Changing a nanobody against a YolD-like family protein

Target, a YolD-like family protein from Paracholeplasma: MSKYVDRGIIKWSPFDGLAGFNDMFTELRNRLTRMDKPILLDDRLEELDLALQNASENNQQVLIEYYYDGHVRYTEGTILKIDRIHHRILMDTKQTLGIEDILNIHEIQAE

Starting nanobody, numbered sequentially along its chain: QVQLQESGGGLVQPGGSLRLSCAASGTSSKNYLLGWYRQAPGKERELVASINDTGSANYAESVEGRFTISRDNVKNTLYLQMNSLKPEDTAMYYCRDIISNSWGQGTQVTVSS

The two are predicted to dock like this:
Amino acid sequence: MSKYVDRGIIKWSPFDGLAGFNDMFTELRNRLTRMDKPILLDDRLEELDLALQNASENNQQVLIEYYYDGHVRYTEGTILKIDRIHHRILMDTKQTLGIEDILNIHEIQAE
Amino acid sequence: QVQLQESGGGLVQPGGSLRLSCAASGTSSKNYLLGWYRQAPGKERELVASINDTGSANYAESVEGRFTISRDNVKNTLYLQMNSLKPEDTAMYYCRDIISNSWGQGTQVTVSS
């Protein structure tokens, strides 16, 4: 399945010394690249839930991919708490994420 | 093993521009999420910008609108265009392949009048 149109329609410009243009292009690009929240199937949701629990139990450094305000975002850290009642996780950075917004989780390799 | 090498740092006056490059080599075929980090003396290393394999970019609030991250997947090279530089942008800048947790050795950026 392919998505098109809303990505990359703004050509990058060599206007390096024009901060006002960079602000304008950044804002316009963000509005034009918005996407709907991906829908995850039940198998995938179950996989994510098990991965979150395993990462939390093992205090693993993870990279979490999540949906926020029309965009895919990333955060890394360890999971301090999984709140099953409110369907949220708490990261060691104090950031909270709704489990329904989580799209993927990756283990960050140890040094 | 991923090997990362930064270049393009230097001394620049406030309001100036620099373009950083990071050449990636090694066994990481994905380079799923690449990022630029910076560390000023006495401060913690912080994420400046990241870009995933489809070109979707994220920026720290302090640099949004001034910095532009990009990648060339054919050359395995990550870029950071830095415009409207301020003294508080002075730091050692590091390239990172986030999932493999591989870091470059860094390139110094100094913004001083």

All structures and outcomes here are computed by a predictive model, and none has been confirmed by experiment.

Mutant 1. The changes are L33M+S56L+S100R. In the starting nanobody, L33 rests against target L63 and Y74, while S56 and S100 only graze target R7 and Q109, respectively. Predicted affinity increases, and this mutant becomes the parent. M33 keeps both partners, L56 settles against target V72, and R100 lies along target Q109. The longer side chains at 56 and 100 probably cover surface that serine could hardly reach, though no single change can be given the credit.

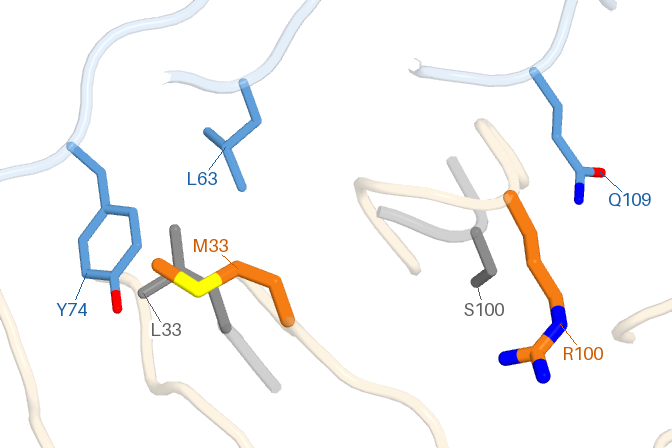
L33M and S100R beside target L63, Y74 and Q109, with old side chains in gray, new ones in orange and target residues in blue. Each close-up shows one of several predicted models, with close polar atoms joined by dashes; the description keeps to bonds found in a majority of the models.

Mutant 2. L56P+N58F+R96K alters three contacts: L56 touches target V72, N58 hydrogen-bonds to that residue's backbone, and R96 forms a salt bridge with target E76. Predicted binding is far weaker, and the parent stays. The model cannot place the mutant reliably. Phenylalanine lacks asparagine's hydrogen-bonding groups, proline restricts the backbone, and lysine keeps arginine's charge without its shape, so any of the three could contribute.

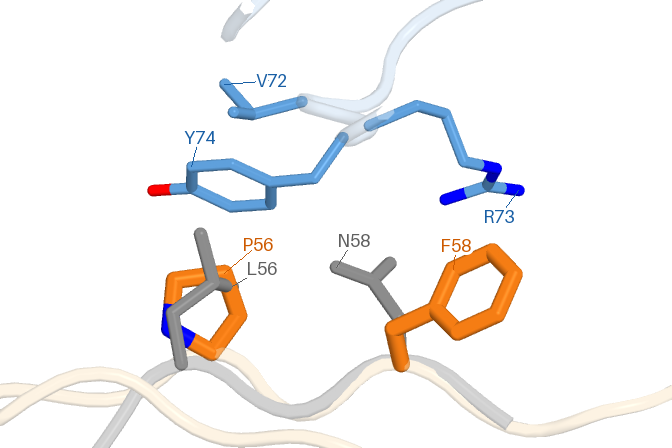
N58F and L56P laid onto the parent's pose, near target V72, R73 and Y74.

Mutant 3. Next comes Y32F+I99K+R100Y. The parent's Y32 hydrogen-bonds to target E65 and H106, I99 sits against target L63 and H106, and R100 meets target Q109. The result is a large predicted loss. F32 touches target Y74 and H106 but has no hydroxyl for the hydrogen bonds. K99 retains only a backbone hydrogen bond to target Q109, which Y100 also contacts. The missing hydroxyl and the lost nonpolar packing at 99 are both plausible causes.

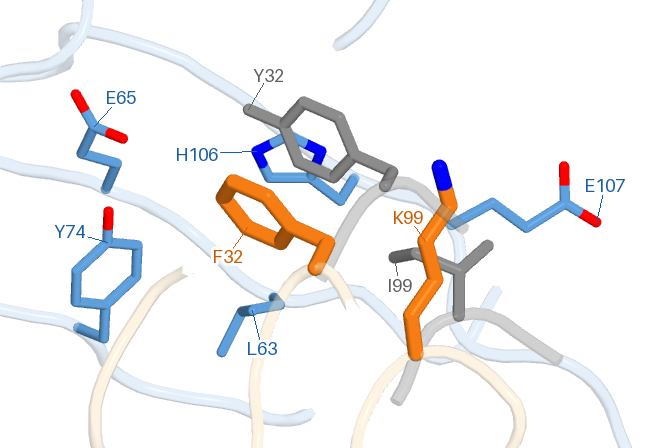
I99K and Y32F with target L63, E65, Y74, H106 and E107.

Mutant 4. L56R+N58P+I98G replaces both residues that engage target V72, along with I98, which leans on target L63. This mutant is expected to be a much weaker binder, and its position on the target is uncertain. Proline cannot reproduce the asparagine's hydrogen bond and glycine has no side chain to pack, so the CDR2 and CDR3 loops may lose their hold together.

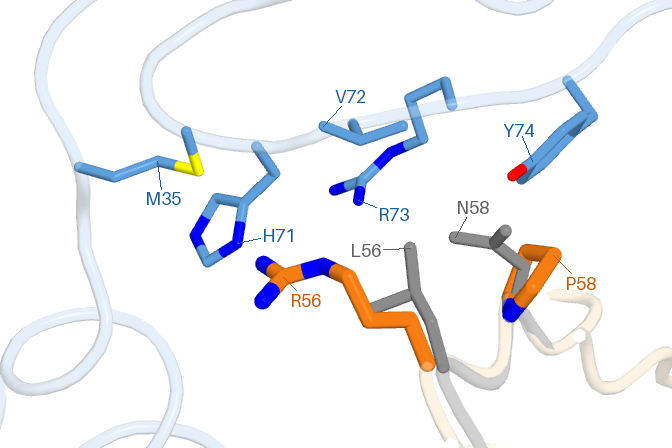
L56R and N58P superimposed on the parent's pose, with target M35, H71, V72, R73 and Y74.

Mutant 5. In Y32A+I99V+N101L, the residues replaced are Y32, bonded to target E65 and H106; I99, against target L63 and H106; and N101, which touches target I108 and hydrogen-bonds to the backbone of target Q109. Predicted affinity decreases sharply. No dependable complex emerges, perhaps because two hydrogen-bonding side chains disappear while the nonpolar one at 99 shortens.

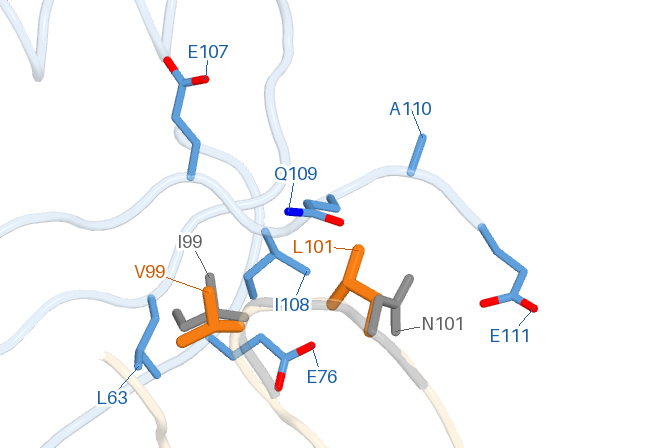
N101L and I99V laid onto the parent's pose, near target L63, E76 and E107 through E111.

Mutant 6. N52D+L56F+I99V acts on N52, which hydrogen-bonds to target Y74, on L56 at target V72, and on I99 at target L63 and H106. By the model, the mutant is far less likely to bind. Its placement is too uncertain to read contacts from. Each change looks modest, but a new charge, a bulkier ring or a shorter side chain could each spoil a close fit.

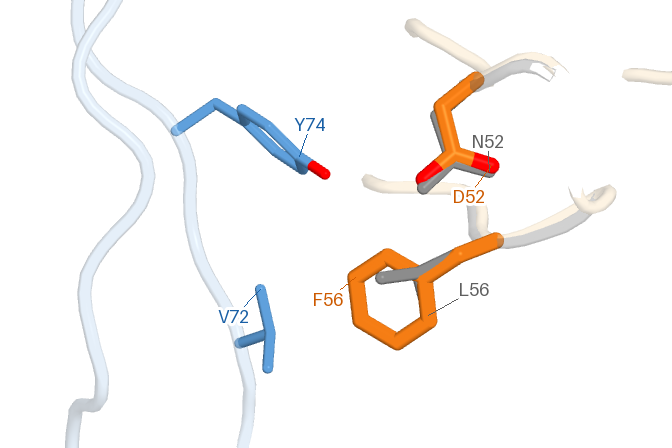
L56F and N52D overlaid on the parent's pose, beside target V72 and Y74.

Mutant 7. I98L+I99L+R100G stays within CDR3, where both isoleucines touch target L63, I99 also reaches target H106, and R100 lies along target Q109. Predicted binding is weaker. The leucines preserve the isoleucines' contacts, whereas G100 only brushes target Q109. Losing the side chain at 100 is the most visible explanation, although the altered shape at 98 may also matter.

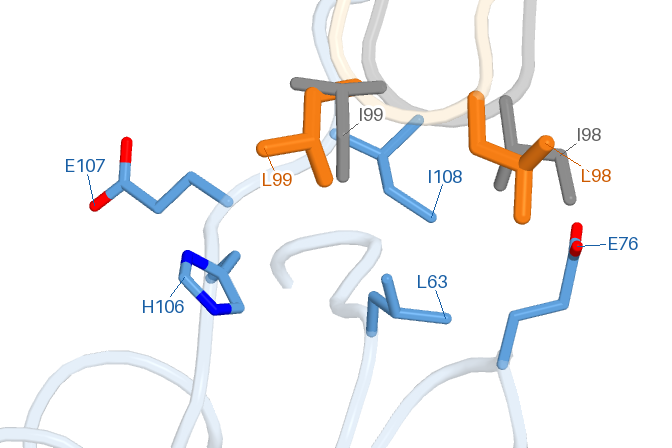
I99L and I98L with target L63, E76, H106, E107 and I108.

Mutant 8. L56D+R96Y+R100L removes the leucine at target V72, the arginine paired with target E76 and the arginine at target Q109. A large predicted loss follows, and the model finds no convincing arrangement. Tyrosine cannot form the salt bridge, and aspartate is a poor partner for a nonpolar valine, so both are reasonable suspects.

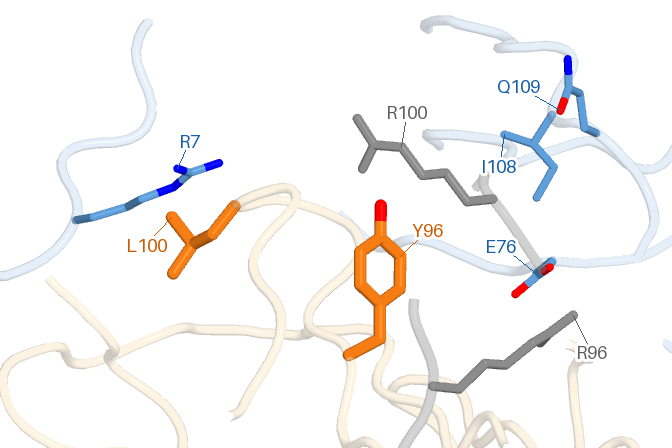
R96Y and R100L with target R7, E76, I108 and Q109.

Mutant 9. With L56V+I98Y+R100Y, the contacts in play are target V72, L63 and Q109, respectively. Predicted affinity decreases. Both tyrosines keep their positions' partners, but V56 scarcely reaches target V72. Elsewhere, binder N58 loses its hydrogen bond and I99 leaves target L63, although binder N52 gains packing against target Y74. Valine may be too short and Y98 may crowd its neighbor, a reminder to check the unchanged residues too.

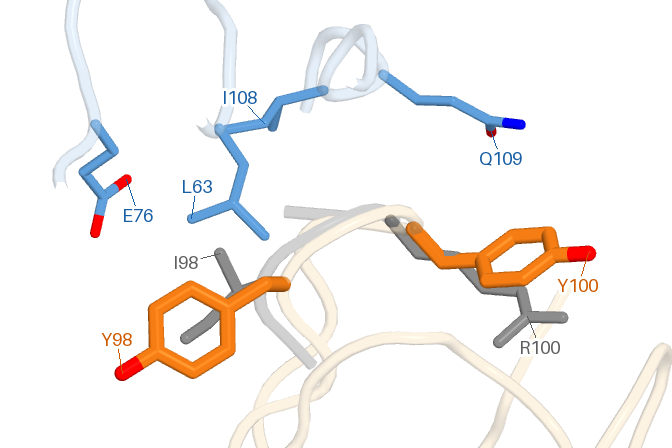
I98Y and R100Y near target L63, E76, I108 and Q109.

Mutant 10. S29D+M33L+L56R changes S29, which has no lasting target contact, M33 at target L63 and Y74, and L56 at target V72. Predicted binding is much weaker. The nanobody shifts: L33 meets target H106, and neither D29 nor R56 finds a steady partner. Hydrogen bonds to target E65, Y74 and V72 vanish, despite new packing by binder L47 and N58. Since leucine at 33 fits the starting pose, the charges at 56 and 29 are likelier causes.

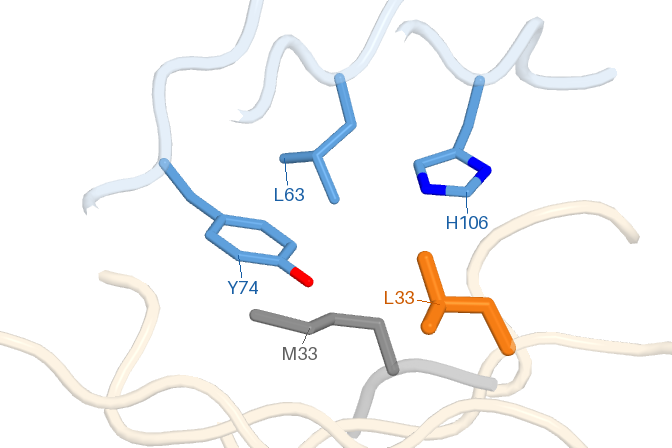
M33L with target L63, Y74 and H106.

Mutant 11. L56M+N58L+R100Q revisits the packing on target V72, the hydrogen bond to its backbone and the contact with target Q109. The mutant is expected to be a far weaker binder. In a shifted pose, M56 still touches target V72, L58 rests on target Y74, and Q100 makes only glancing contact with target Q109. Leucine's side chain cannot hydrogen-bond, so CDR2 may lose a link that fixes its position.

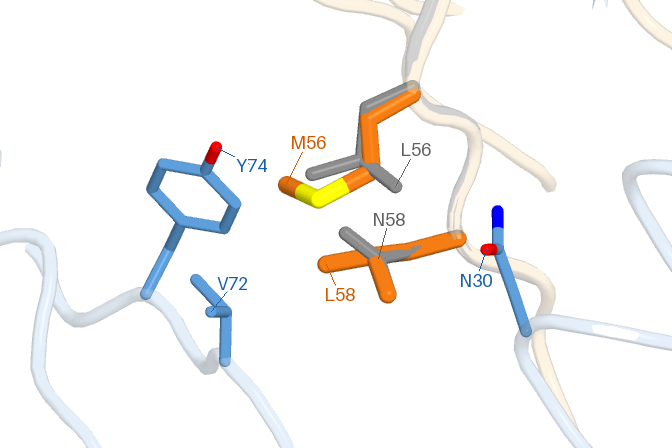
N58L and L56M near target N30, V72 and Y74, with the parent laid onto the new pose.

Mutant 12. N52A+I99R+R100T replaces the asparagine bonded to target Y74, the isoleucine on target L63 and H106, and the arginine along target Q109. Predicted affinity decreases steeply, leaving no trustworthy pose. Alanine cannot supply the hydrogen bond, and, as in mutant 3, a charged side chain at 99 probably suits the target's leucine poorly.

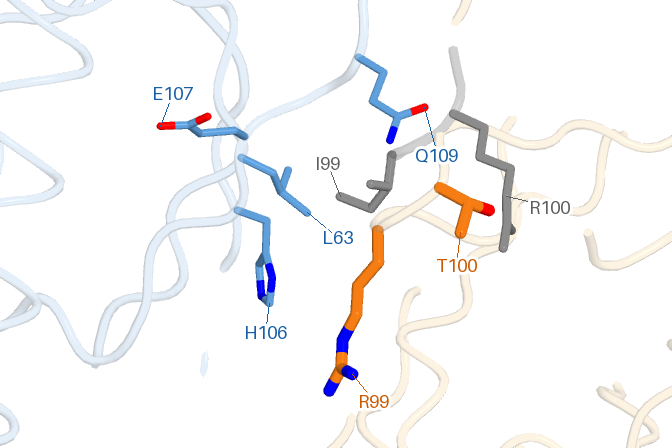
I99R and R100T with target L63, H106, E107 and Q109.

Mutant 13. S29E+M33I+N58D involves the noncontacting S29, M33 on target L63 and Y74, and N58, bonded to the backbone of target V72. The outcome is a predicted loss. I33 keeps both partners, and D58 gains a salt bridge to target R73 and a hydrogen bond to the backbone of target Y74. However, the pose moves, and the bonds to target V72 and E65 are lost, which may outweigh the new charge pair.

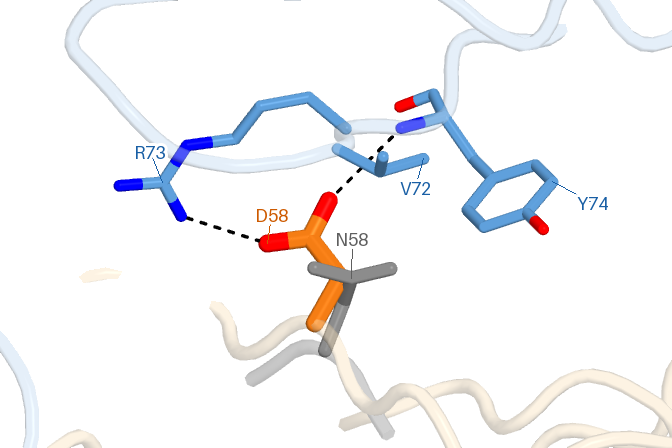
N58D beside target V72, R73 and Y74.

Mutant 14. M33F+R96M+R100W exchanges the methionine on target L63 and Y74 and the arginines at target E76 and Q109. The model finds this mutant much less likely to bind and cannot settle on a complex. Methionine has no charge to pair with the target's glutamate, and the two large rings may be hard to accommodate.

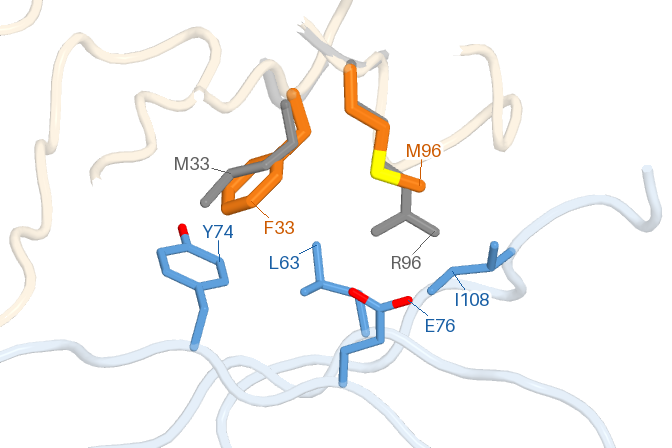
M33F and R96M laid onto the parent's pose, with target L63, Y74, E76 and I108.

Mutant 15. The changes are M33Y+N58M+N101T. In the parent, M33 lies on target L63 and Y74, while N58 and N101 hydrogen-bond to the target backbone at V72 and Q109. Predicted binding is far weaker, and the new contacts cannot be assigned with confidence. Both bonds to the backbone are probably at risk, and an aromatic ring at 33 may again be too bulky.

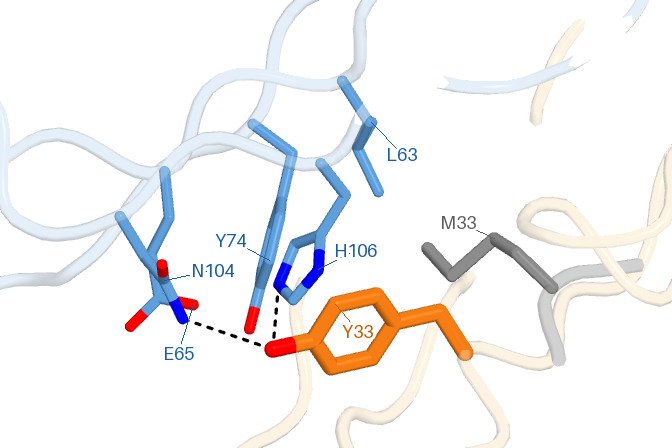
M33Y with target L63, E65, Y74, N104 and H106.

Mutant 16. K30P+T54K+I99L changes two residues with no lasting target contact, plus I99, which touches target L63 and H106 and shares a backbone hydrogen bond with target Q109. Predicted binding is stronger, and all three changes pass into the new parent. L99 keeps the same contacts, and P30 and K54 stay off the target. Binder N58 now also touches target R73 and bonds to the backbone of target Y74. The loops may be better positioned, but the contacts do not reveal which change is responsible.

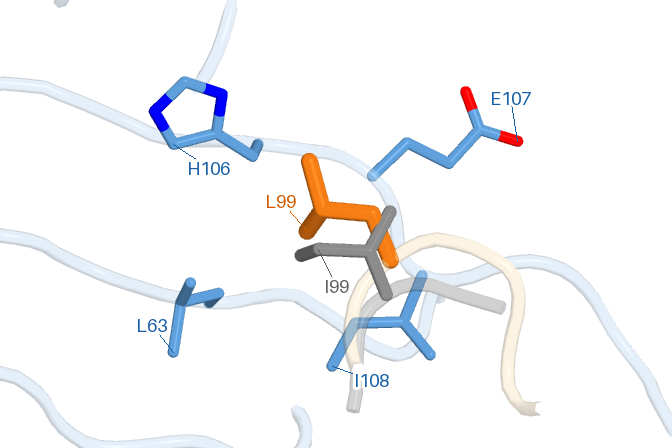
I99L beside target L63, H106, E107 and I108.

Mutant 17. S29E+N52T+N58D alters the noncontacting S29, N52, bonded to target Y74, and N58, which touches target R73 and bonds to the backbone on either side of it. Predicted affinity decreases. T52 and binder L56 now rest against target Y74, and D58 forms a salt bridge with target R73, but the asparagines' hydrogen bonds are gone. Either that exchange or the charge at 29 could be the cost.

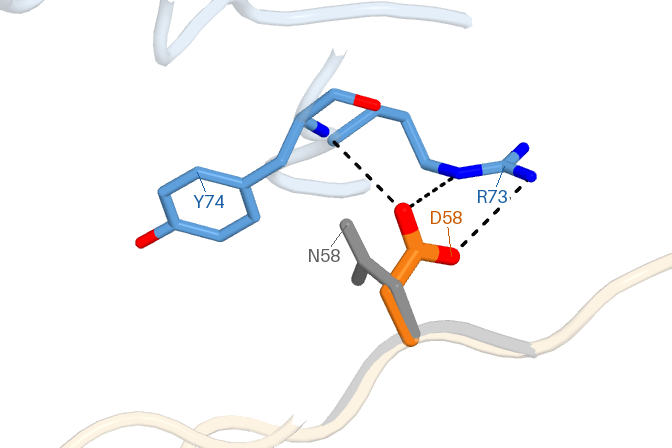
N58D near target R73 and Y74, with the parent laid onto the new pose.

Mutant 18. N31A+N52T+N58D replaces the same two asparagines facing target V72 through Y74, together with N31, which has no steady partner. Predicted affinity is about unchanged, and the parent is kept. Again T52 rests on target Y74 and D58 pairs with target R73. The exchange may therefore be roughly even, implicating S29E in mutant 17, unless N31A offsets a loss here. Direct contacts explain neither possibility.

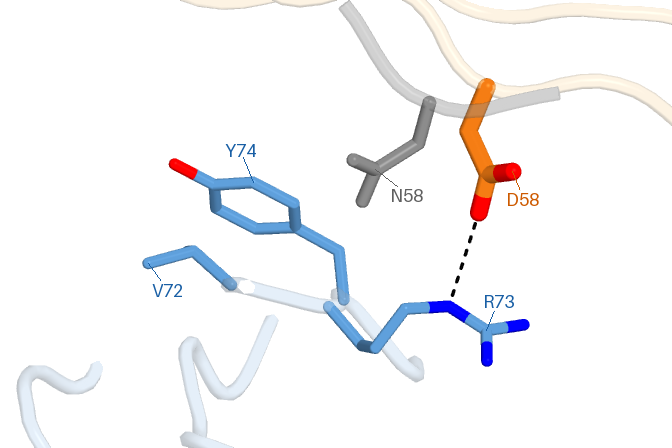
N58D with target V72, R73 and Y74.

The best design is mutant 16, which carries K30P+L33M+T54K+S56L+I99L+S100R and is expected to be a much stronger binder than the starting nanobody, with a confidently modelled interface.

Final sequence: QVQLQESGGGLVQPGGSLRLSCAASGTSSPNYMLGWYRQAPGKERELVASINDKGLANYAESVEGRFTISRDNVKNTLYLQMNSLKPEDTAMYYCRDILRNSWGQGTQVTVSS

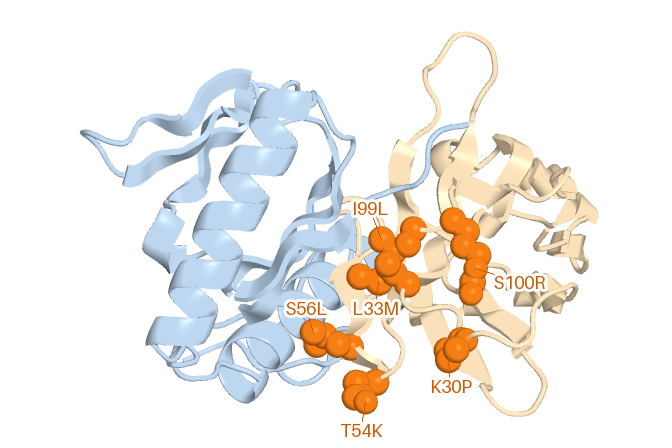
The whole final complex, with the target in pale blue, the binder in pale orange and side chains that differ from the start as orange spheres.

Against this target, the predictions favor medium-sized nonpolar side chains on its exposed strands: binder M33 on target L63 and Y74, L56 on target V72, I98 on target L63, and leucine or isoleucine at 99 on target L63 and H106. Arginine at 100 accompanies a predicted gain, although its contact with target Q109 is not a steady feature of the final complex.

They also favor keeping the polar contacts around that patch. Binder Y32 bonds to target E65 and H106, binder Y37 and R96 engage target E76, and binder N52 bonds to target Y74. The target's backbone is held at V72 and Y74 by binder N58, and at Q109 by binder N101 and the backbone of L99. Threonine at 52 with aspartate at 58 is tolerated alongside N31A, without a predicted gain.

The predictions disfavor mutants that replace binder Y32, R96 or N101, put charge at 56 or 99, or place an aromatic ring at 33, a nonpolar residue at 58 or an acid at 29. Every mutant combines several changes, so each of these preferences is an inference from the pattern across them.